Interviewer: A tyrosine stands in a loop of our target, a DUF2325 domain-containing protein from Lentilactobacillus, and the binder is a nanobody.

The target sequence: MTESHTNHSTNGRKNDGKTKLFKPTMDYDLSGKKVLMAGYGDHKAVAEQVVDAHNVDELCLYDEKTRGKGIQTNLNKAIKHADVVLVMLNSISHNTANQAISIAREQKKLVAATNVNSPLAIEQAISRALNHQPIYVPSHHVVE

The starting nanobody: EVQLVESGGGLVQAGGSLRLSCVASGITFPIIAWAWYRQPPGNERDWVATILLQFPDYADSVKGRFTVSRDNAKNTLYLQMNSLEPEDTATYYCWDDDNEIWGQGTLVTVSS

Folding the sequences together gives this model.
């Protein structure tokens, strides 16, 4: 229970921002794990809620388009630092997505991808990576 | 409007091979997630393979026998089917996951 009064930090919303926090739908634990979000656009906060609810040690970010950061973070080095690579297909170029998946597989990292940015889709994508399931599930999915 | 047309189905003896094609028209970007499904006679449509960008994935029942690939210059998705078994008999459908569009299907019959 050490997430005392807030998940991450006070969000400052009216009443109690805690009631707007993501409630896990799956029973996995990211303790001791670093998750890399390759591409994040406006979805950083959503991903933080999901991984924090699963006790992640660190959420790392890769943004191919960020200016003003000085030396741009090398994708290969960012993936080497992570245990799980989450590729956000709608927030990253296809060329960079190809590179991220290729590098993650070469380094034998857990990897999954999603083109849906909801908390549930992110939670499910991370679950696929943790269980060595397909990196992507088509929208017309039949249980295998 | 996006349309998918499958071809390459037919009758083949067990142990044989076939290559299916699916040509996409009306697309403005390469399809991100492209898939093959199959519907055995009297059964539900089952997932066979997906190619996400250039990264394939397969149902357990076809791993090692089937290969999905794509040629973006031709807007074409392929399914190379080797070591065919009677259980592979089905109508094979191409699925564009980006636009949620099916092709009309191509029949594969594997005789023993």
């Amino acid at each position: 229970m050490t997430e005392s009064h807030t998940n991450h930090s006070t969000n400052g919303r009216k009443n109690d921002g805690k009631t707007k926090l993501f409630k896990p739908t799956m029973d996995y634990d990211l303790s001791g794990k670093k998750v890399l979000m390759a591409g994040y656009g406006d979805h950083k906060a959503v991903a933080e809620q999901v991984v924090d609810a699963h006790n992640v040690d660190e959420l790392c970010l890769y943004d191919e388009k960020t200016r003003g950061k000085g030396i741009q973070t090398n994708l290969n080095k960012a993936i080497k630092h992570a245990d799980v690579v989450l590729v956000m297909l709608n927030s990253i170029s296809h060329n960079t997505a190809n590179q991220a998946i290729s590098i993650a597989r070469e380094q034998k990292k857990l990897v999954a991808a999603t083109n849906v940015n909801s908390p549930l889709a992110i939670e499910q994508a991370i679950s696929r990576a943790l269980n060595h399931q397909p990196i992507y599930v088509p929208s017309h999915h039949v249980v295998e | 409007e996006v349309q998918l047309v499958e071809s390459g189905g037919g009758l083949v003896q067990a142990g044989g091979s076939l290559r299916l094609s699916c040509v996409a028209s009306g697309i403005t970007f390469p399809i991100i997630a492209w898939a093959w499904y199959r519907q055995p006679p009297g059964n539900e449509r089952d997932w066979v393979a997906t190619i996400l960008l250039q990264f394939p994935d397969y149902a357990d029942s076809v791993k090692g026998r089937f290969t999905v690939s794509r040629d973006n210059a031709k807007n074409t998705l392929y399914l190379q089917m080797n070591s065919l078994e009677p259980e592979d008999t089905a109508t094979y459908y191409c699925w564009d996951d980006d636009n949620e569009i099916w092709g009309q299907g191509t029949l594969v019959t594997v005789s023993s």

Numbering runs straight along each chain, with no antibody scheme. What surrounds that tyrosine?

Designer: It is Y136, in a loop that includes P134, P138, S139 and H140. The nanobody meets this loop with CDR and framework residues, and also covers a helical patch running from the target's H94 to S102. Every structure and outcome here is a computer prediction, untested by experiment.

Interviewer: Round one is F55→M, in the binder's CDR2. Does it improve, impair or maintain binding?

Designer: It likely impairs it badly. F55 rests against the target's N98, I101 and S102, and with methionine the model cannot settle on a placement for the binder. A flexible chain may be a poor substitute for a broad, rigid ring.

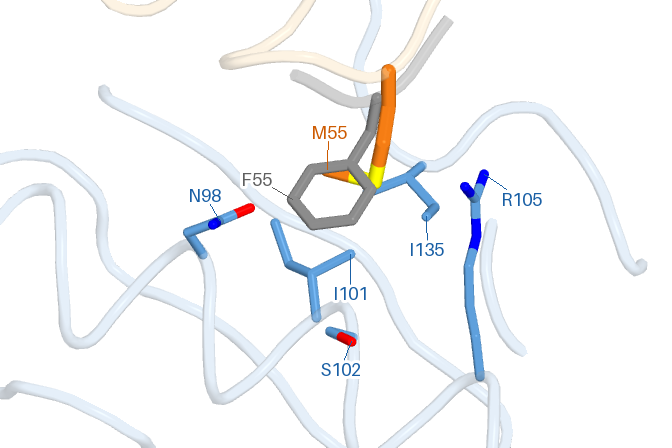
F55→M near the target's N98, I101 and S102, with the old side chain gray, the new one orange and target residues blue. Only one of the repeated predictions is pictured each time, with dashes for its possible hydrogen bonds; only those that persist from model to model count as bonds in the text.

Interviewer: What is expected of F55→V/A59→I?

Designer: Binding is likely far weaker than for the starting design, and the pose is again uncertain. Valine probably cannot span the patch that F55 covers. The binder's A59 has no lasting target contact, but its share of the loss can't be separated out.

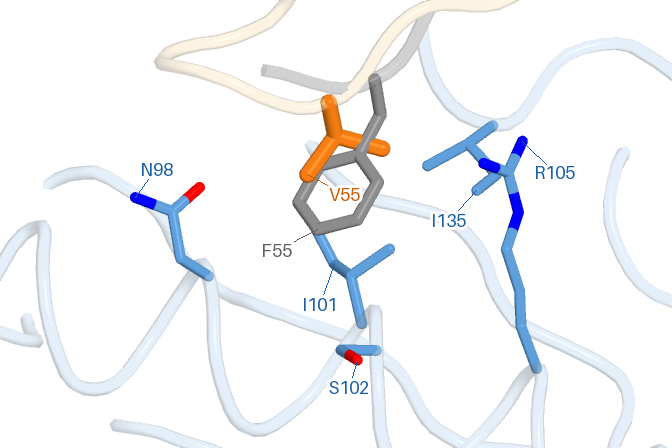
F55→V beside the target's N98, I101 and S102.

Interviewer: Does F55→L retain, exceed or fall short of the starting design?

Designer: It is predicted to fall far short, with no reliable pose. Leucine is hydrophobic and fairly large, so greasiness alone seems insufficient over the target's I101. The ring's shape probably matters.

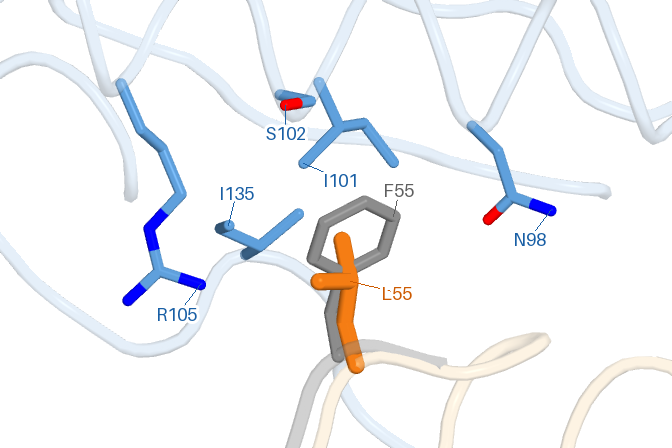
F55→L with the target's N98, I101 and S102.

Interviewer: What does A33→M do, in CDR1?

Designer: It likely impairs binding heavily. The binder's alanine touches the target's Y136, and methionine reaches P138 as well. The added contact doesn't explain the loss, though a long side chain may crowd a spot that suits a methyl group.

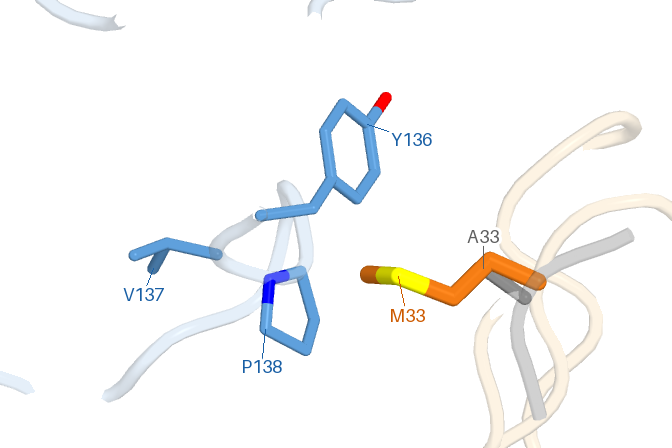
A33→M next to the target's Y136, V137 and P138.

Interviewer: And the outlook for P56→A, in CDR2?

Designer: Binding is likely comparable to the start. Neither residue holds a steady contact with the target, although the neighbouring F55 now touches the target's I135. The proline's rigidity seems dispensable, but the change isn't kept.

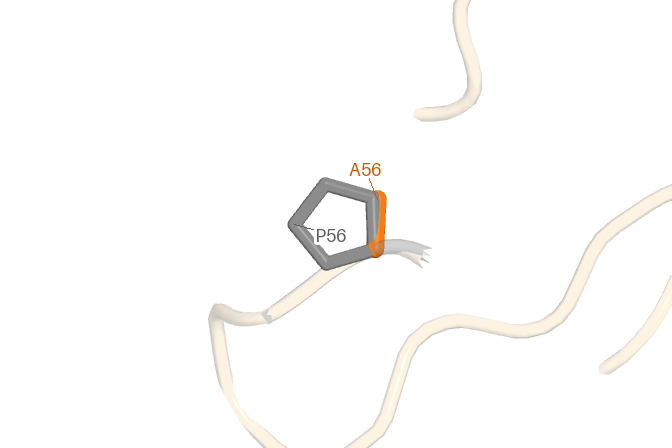
P56→A, with no target residue near enough to draw.

Interviewer: How does D57→E, also in CDR2, compare?

Designer: It is predicted to retain about the same binding. Aspartate lies against the target's P134, and the longer glutamate keeps that contact while forming a salt bridge with the target's R105. Such a pair may only repay the cost of shedding water and fixing a flexible chain. We stay with the starting design.

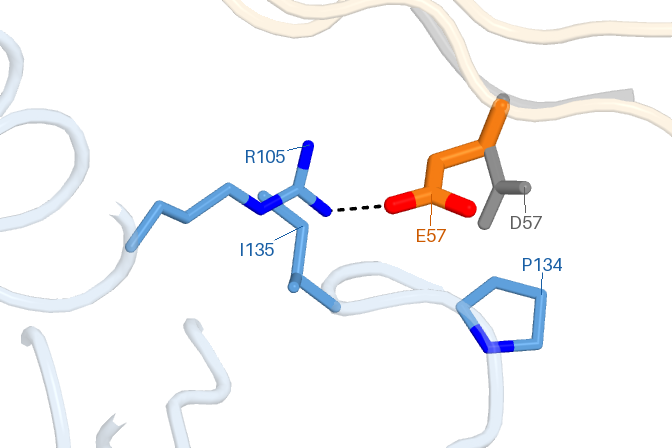
D57→E among the target's R105, P134 and I135.

Interviewer: What effect does T50→M have?

Designer: It likely maintains binding. This CDR2 threonine touches the target's P138, and methionine adds Y136. There seems to be room for a longer side chain, but no benefit from it, so threonine stays.

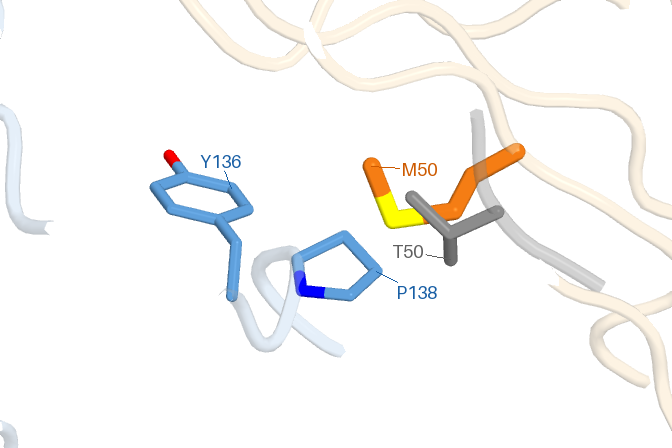
T50→M beside the target's Y136 and P138.

Interviewer: What is expected of P30→D/D57→S?

Designer: Binding is likely improved, and this becomes the best design so far. Position 30, in CDR1, has no steady target contact before or after, and serine touches the target's P134 just as aspartate does. The contacts don't explain the gain, and this round alone can't assign it to either change. Both carry forward.

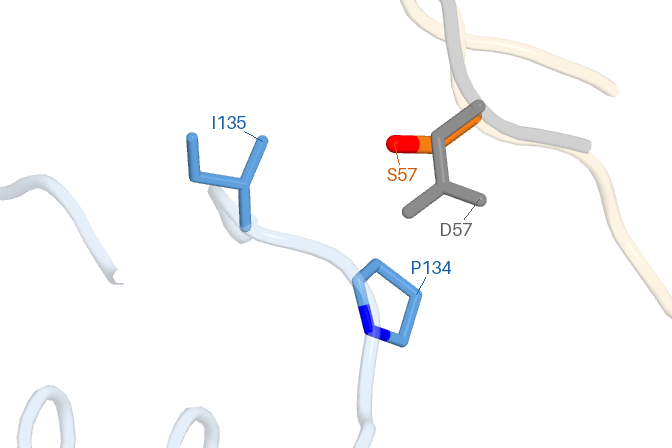
D57→S near the target's P134 and I135.

Interviewer: Where does I32→T/D97→I stand against that design?

Designer: It is predicted to fall far short, and the model finds no dependable pose. The binder's I32, in CDR1, leans on the target's H94. D97, in CDR3, hydrogen bonds to the target's Y136 and S139, including the S139 backbone, and sits against P138. Isoleucine's side chain cannot make those bonds, while threonine offers H94 less hydrophobic surface. Either change could be responsible.

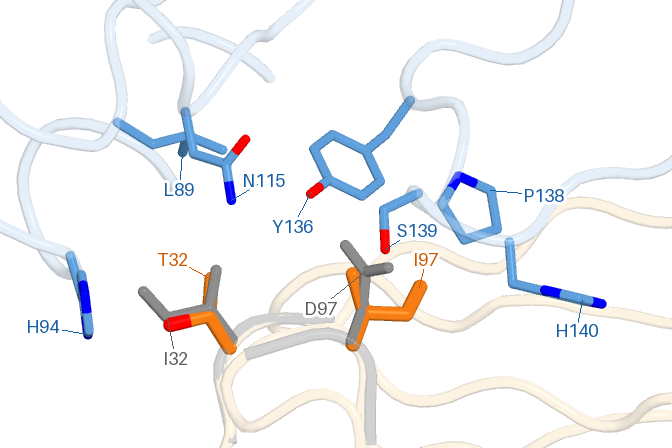
I32→T/D97→I, laid onto the earlier design's pose, with the target's H94, Y136, P138 and S139.

Interviewer: What does D97→N do by itself?

Designer: It likely impairs binding severely. Asparagine still hydrogen bonds to the target's Y136 and S139, backbone included, and still touches P138, though it nestles less against Y136 and S139. Since the two side chains are nearly the same shape, I infer that the charge matters. A carboxylate generally accepts stronger hydrogen bonds than an amide.

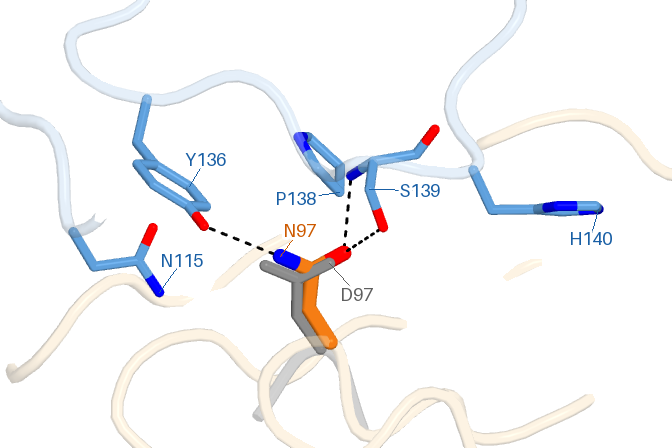
D97→N with the target's Y136, P138 and S139.

Interviewer: And the expectation for D97→Y?

Designer: Binding is likely far weaker than for the best design so far, with no clear placement. Tyrosine has a hydroxyl, but at the end of a bulky neutral ring, probably too far out to replace aspartate's bonds to the target loop.

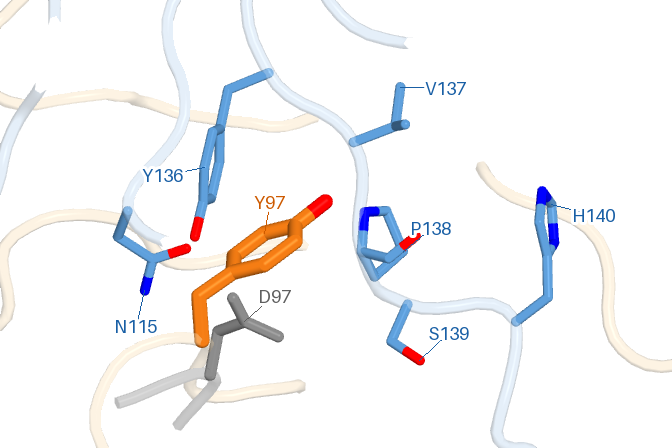
D97→Y beside the target's Y136, P138 and S139.

Interviewer: How does D97→Q measure up?

Designer: It is predicted to fall well short, and the pose is unresolved. Glutamine lacks the charge and is a carbon longer, so it may miss both the strength and the geometry of the bonds to the target's Y136 and S139.

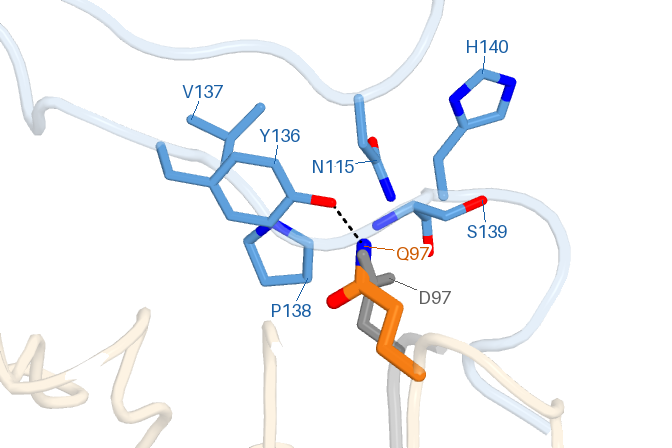
D97→Q near the target's Y136, P138 and S139.

Interviewer: Does P56→G/D97→E improve, impair or maintain binding?

Designer: It likely impairs it greatly, leaving no trustworthy pose. Glutamate keeps the charge but carries it farther out, which may misalign it with the target's S139. However, glycine could also loosen CDR2, even though P56 makes no steady target contact, so the cause is uncertain.

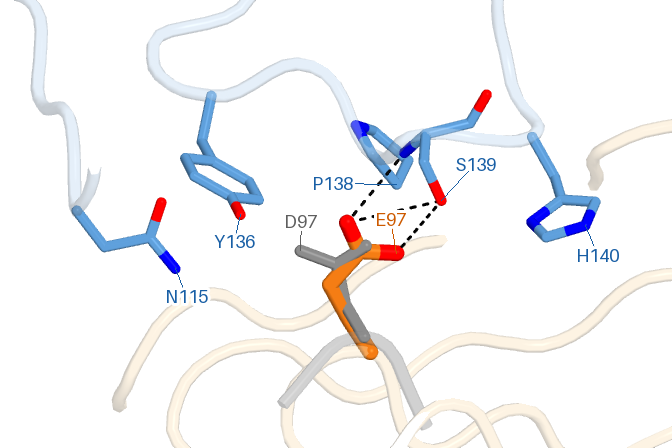
D97→E with the target's Y136, P138 and S139.

Interviewer: What is the outlook for S57→D?

Designer: Binding is likely weaker, plainly so. This restores the original aspartate while keeping the binder's D30, which suggests that serine contributes to the earlier gain. Both residues touch the target's P134, so the contacts give no reason. Perhaps a small neutral group is easier to seat beside a proline than a charged one.

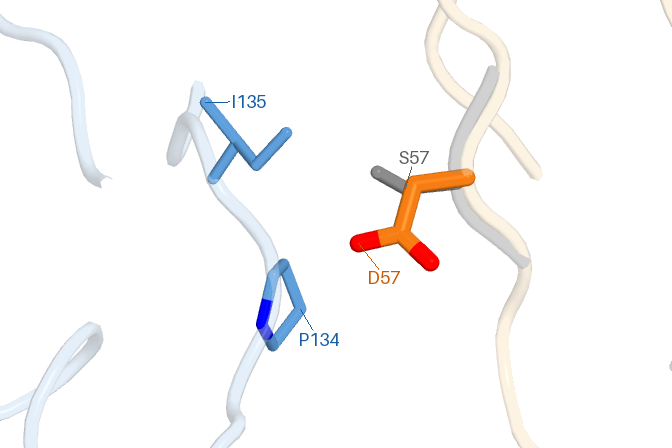
S57→D next to the target's P134 and I135.

Interviewer: How does D97→E/E100→I compare with the best design so far?

Designer: It is predicted to fall far short, without a settled pose. In that design the binder's E100, in CDR3, also hydrogen bonds to the target's S139, so both changes disturb partners of the same serine. Glutamate at 97 now features in two poor variants, which suggests length matters, but it never appears alone.

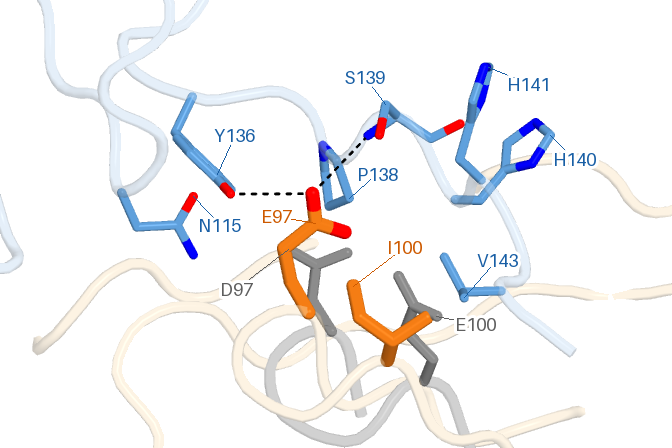
D97→E/E100→I around the target's Y136, S139 and H140.

Interviewer: What effect does S57→W have?

Designer: It likely impairs binding sharply, and the model cannot place the binder with confidence. The space beside the target's P134 accepts serine, aspartate or glutamate, but a rigid double ring is probably too bulky.

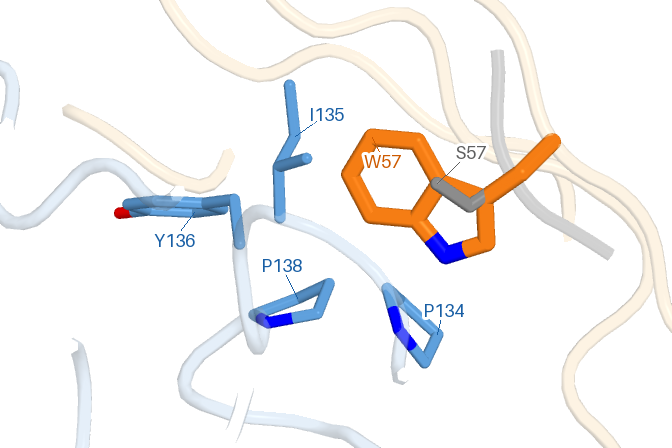
S57→W with the target's P134, I135, Y136 and P138.

Interviewer: What is expected of L53→F, in CDR2?

Designer: Binding is likely improved, making this the best design so far. Leucine touches the target's H94, A97 and N98. Phenylalanine keeps those and extends to L89 and I101, so it probably fills a largely hydrophobic patch more completely. Its neighbours adjust too: the binder's Q54 gains a hydrogen bond to N98, and F55 trades its N98 contact for one with R105.

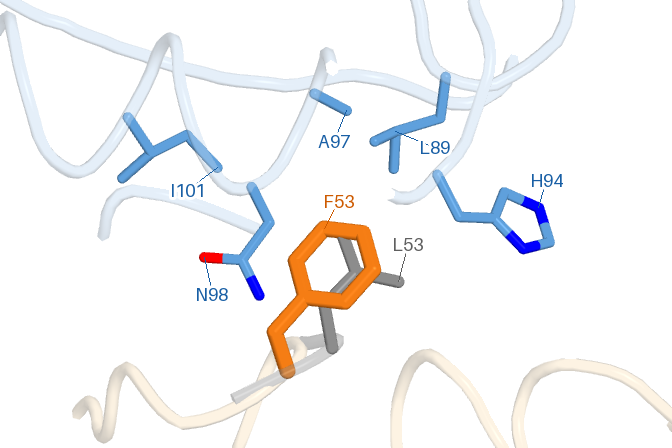
L53→F among the target's L89, H94, A97, N98 and I101.

Interviewer: Does F53→N/F55→Y retain, exceed or fall short of that?

Designer: It is predicted to fall far short, with no convincing pose. Asparagine puts a small polar group where F53 covers the target's L89, A97 and I101. Tyrosine keeps the ring at 55 but adds a hydroxyl near I101, S102 and R105. Losing the ring at 53 is a plausible cause, but the pair can't tell us whether tyrosine alone is tolerated.

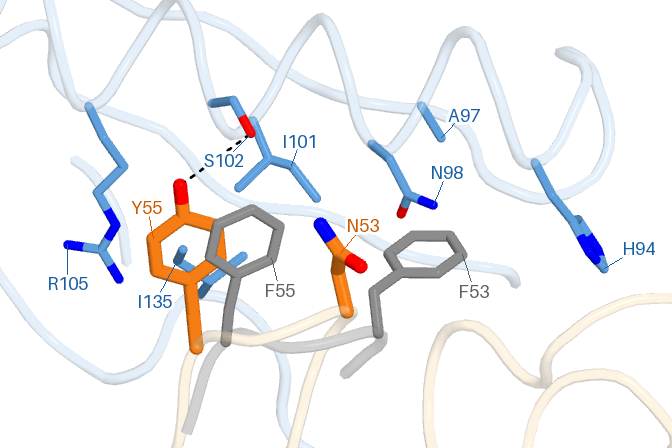
F53→N/F55→Y with the target's H94, A97, N98, I101, S102 and R105.

Interviewer: Which design comes out best overall?

Designer: The one carrying P30→D/L53→F/D57→S. It is predicted to bind far better than the start, and its modelled interface is confident.

Its sequence: EVQLVESGGGLVQAGGSLRLSCVASGITFDIIAWAWYRQPPGNERDWVATILFQFPSYADSVKGRFTVSRDNAKNTLYLQMNSLEPEDTATYYCWDDDNEIWGQGTLVTVSS

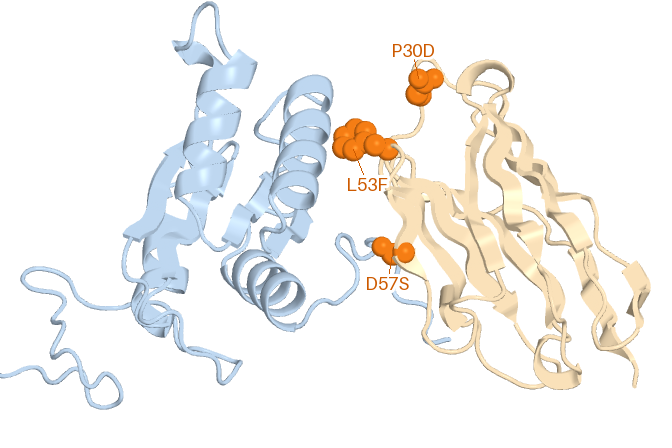
The final complex, with the target pale blue, the binder pale orange and the side chains that differ from the start as orange spheres.

Interviewer: So what does this target want from a binder?

Designer: On the helical patch, the predictions favor phenylalanine at binder positions 53 and 55, one covering the target's L89, H94, A97, N98 and I101, the other I101, S102 and R105. Between them, Q54 hydrogen bonds to N98. On the loop, they favor aspartate at 97, whose charge and short reach appear to suit the target's Y136 and S139. They also favor small side chains nearby, with alanine at 33 against Y136 and serine at 57 against P134.

The binder's I32, W47, T50 and L52 fill out the modelled interface, and its Y37, W95 and W102 gather around the target's H140, though of these only T50 is varied alone. The predictions argue against aliphatic substitutes at 55, replacing D97 even with a close relative, and bulk at 33 or 57. Extra contacts are not enough by themselves, since methionine at 50 and a salt bridge from 57 bring no predicted gain.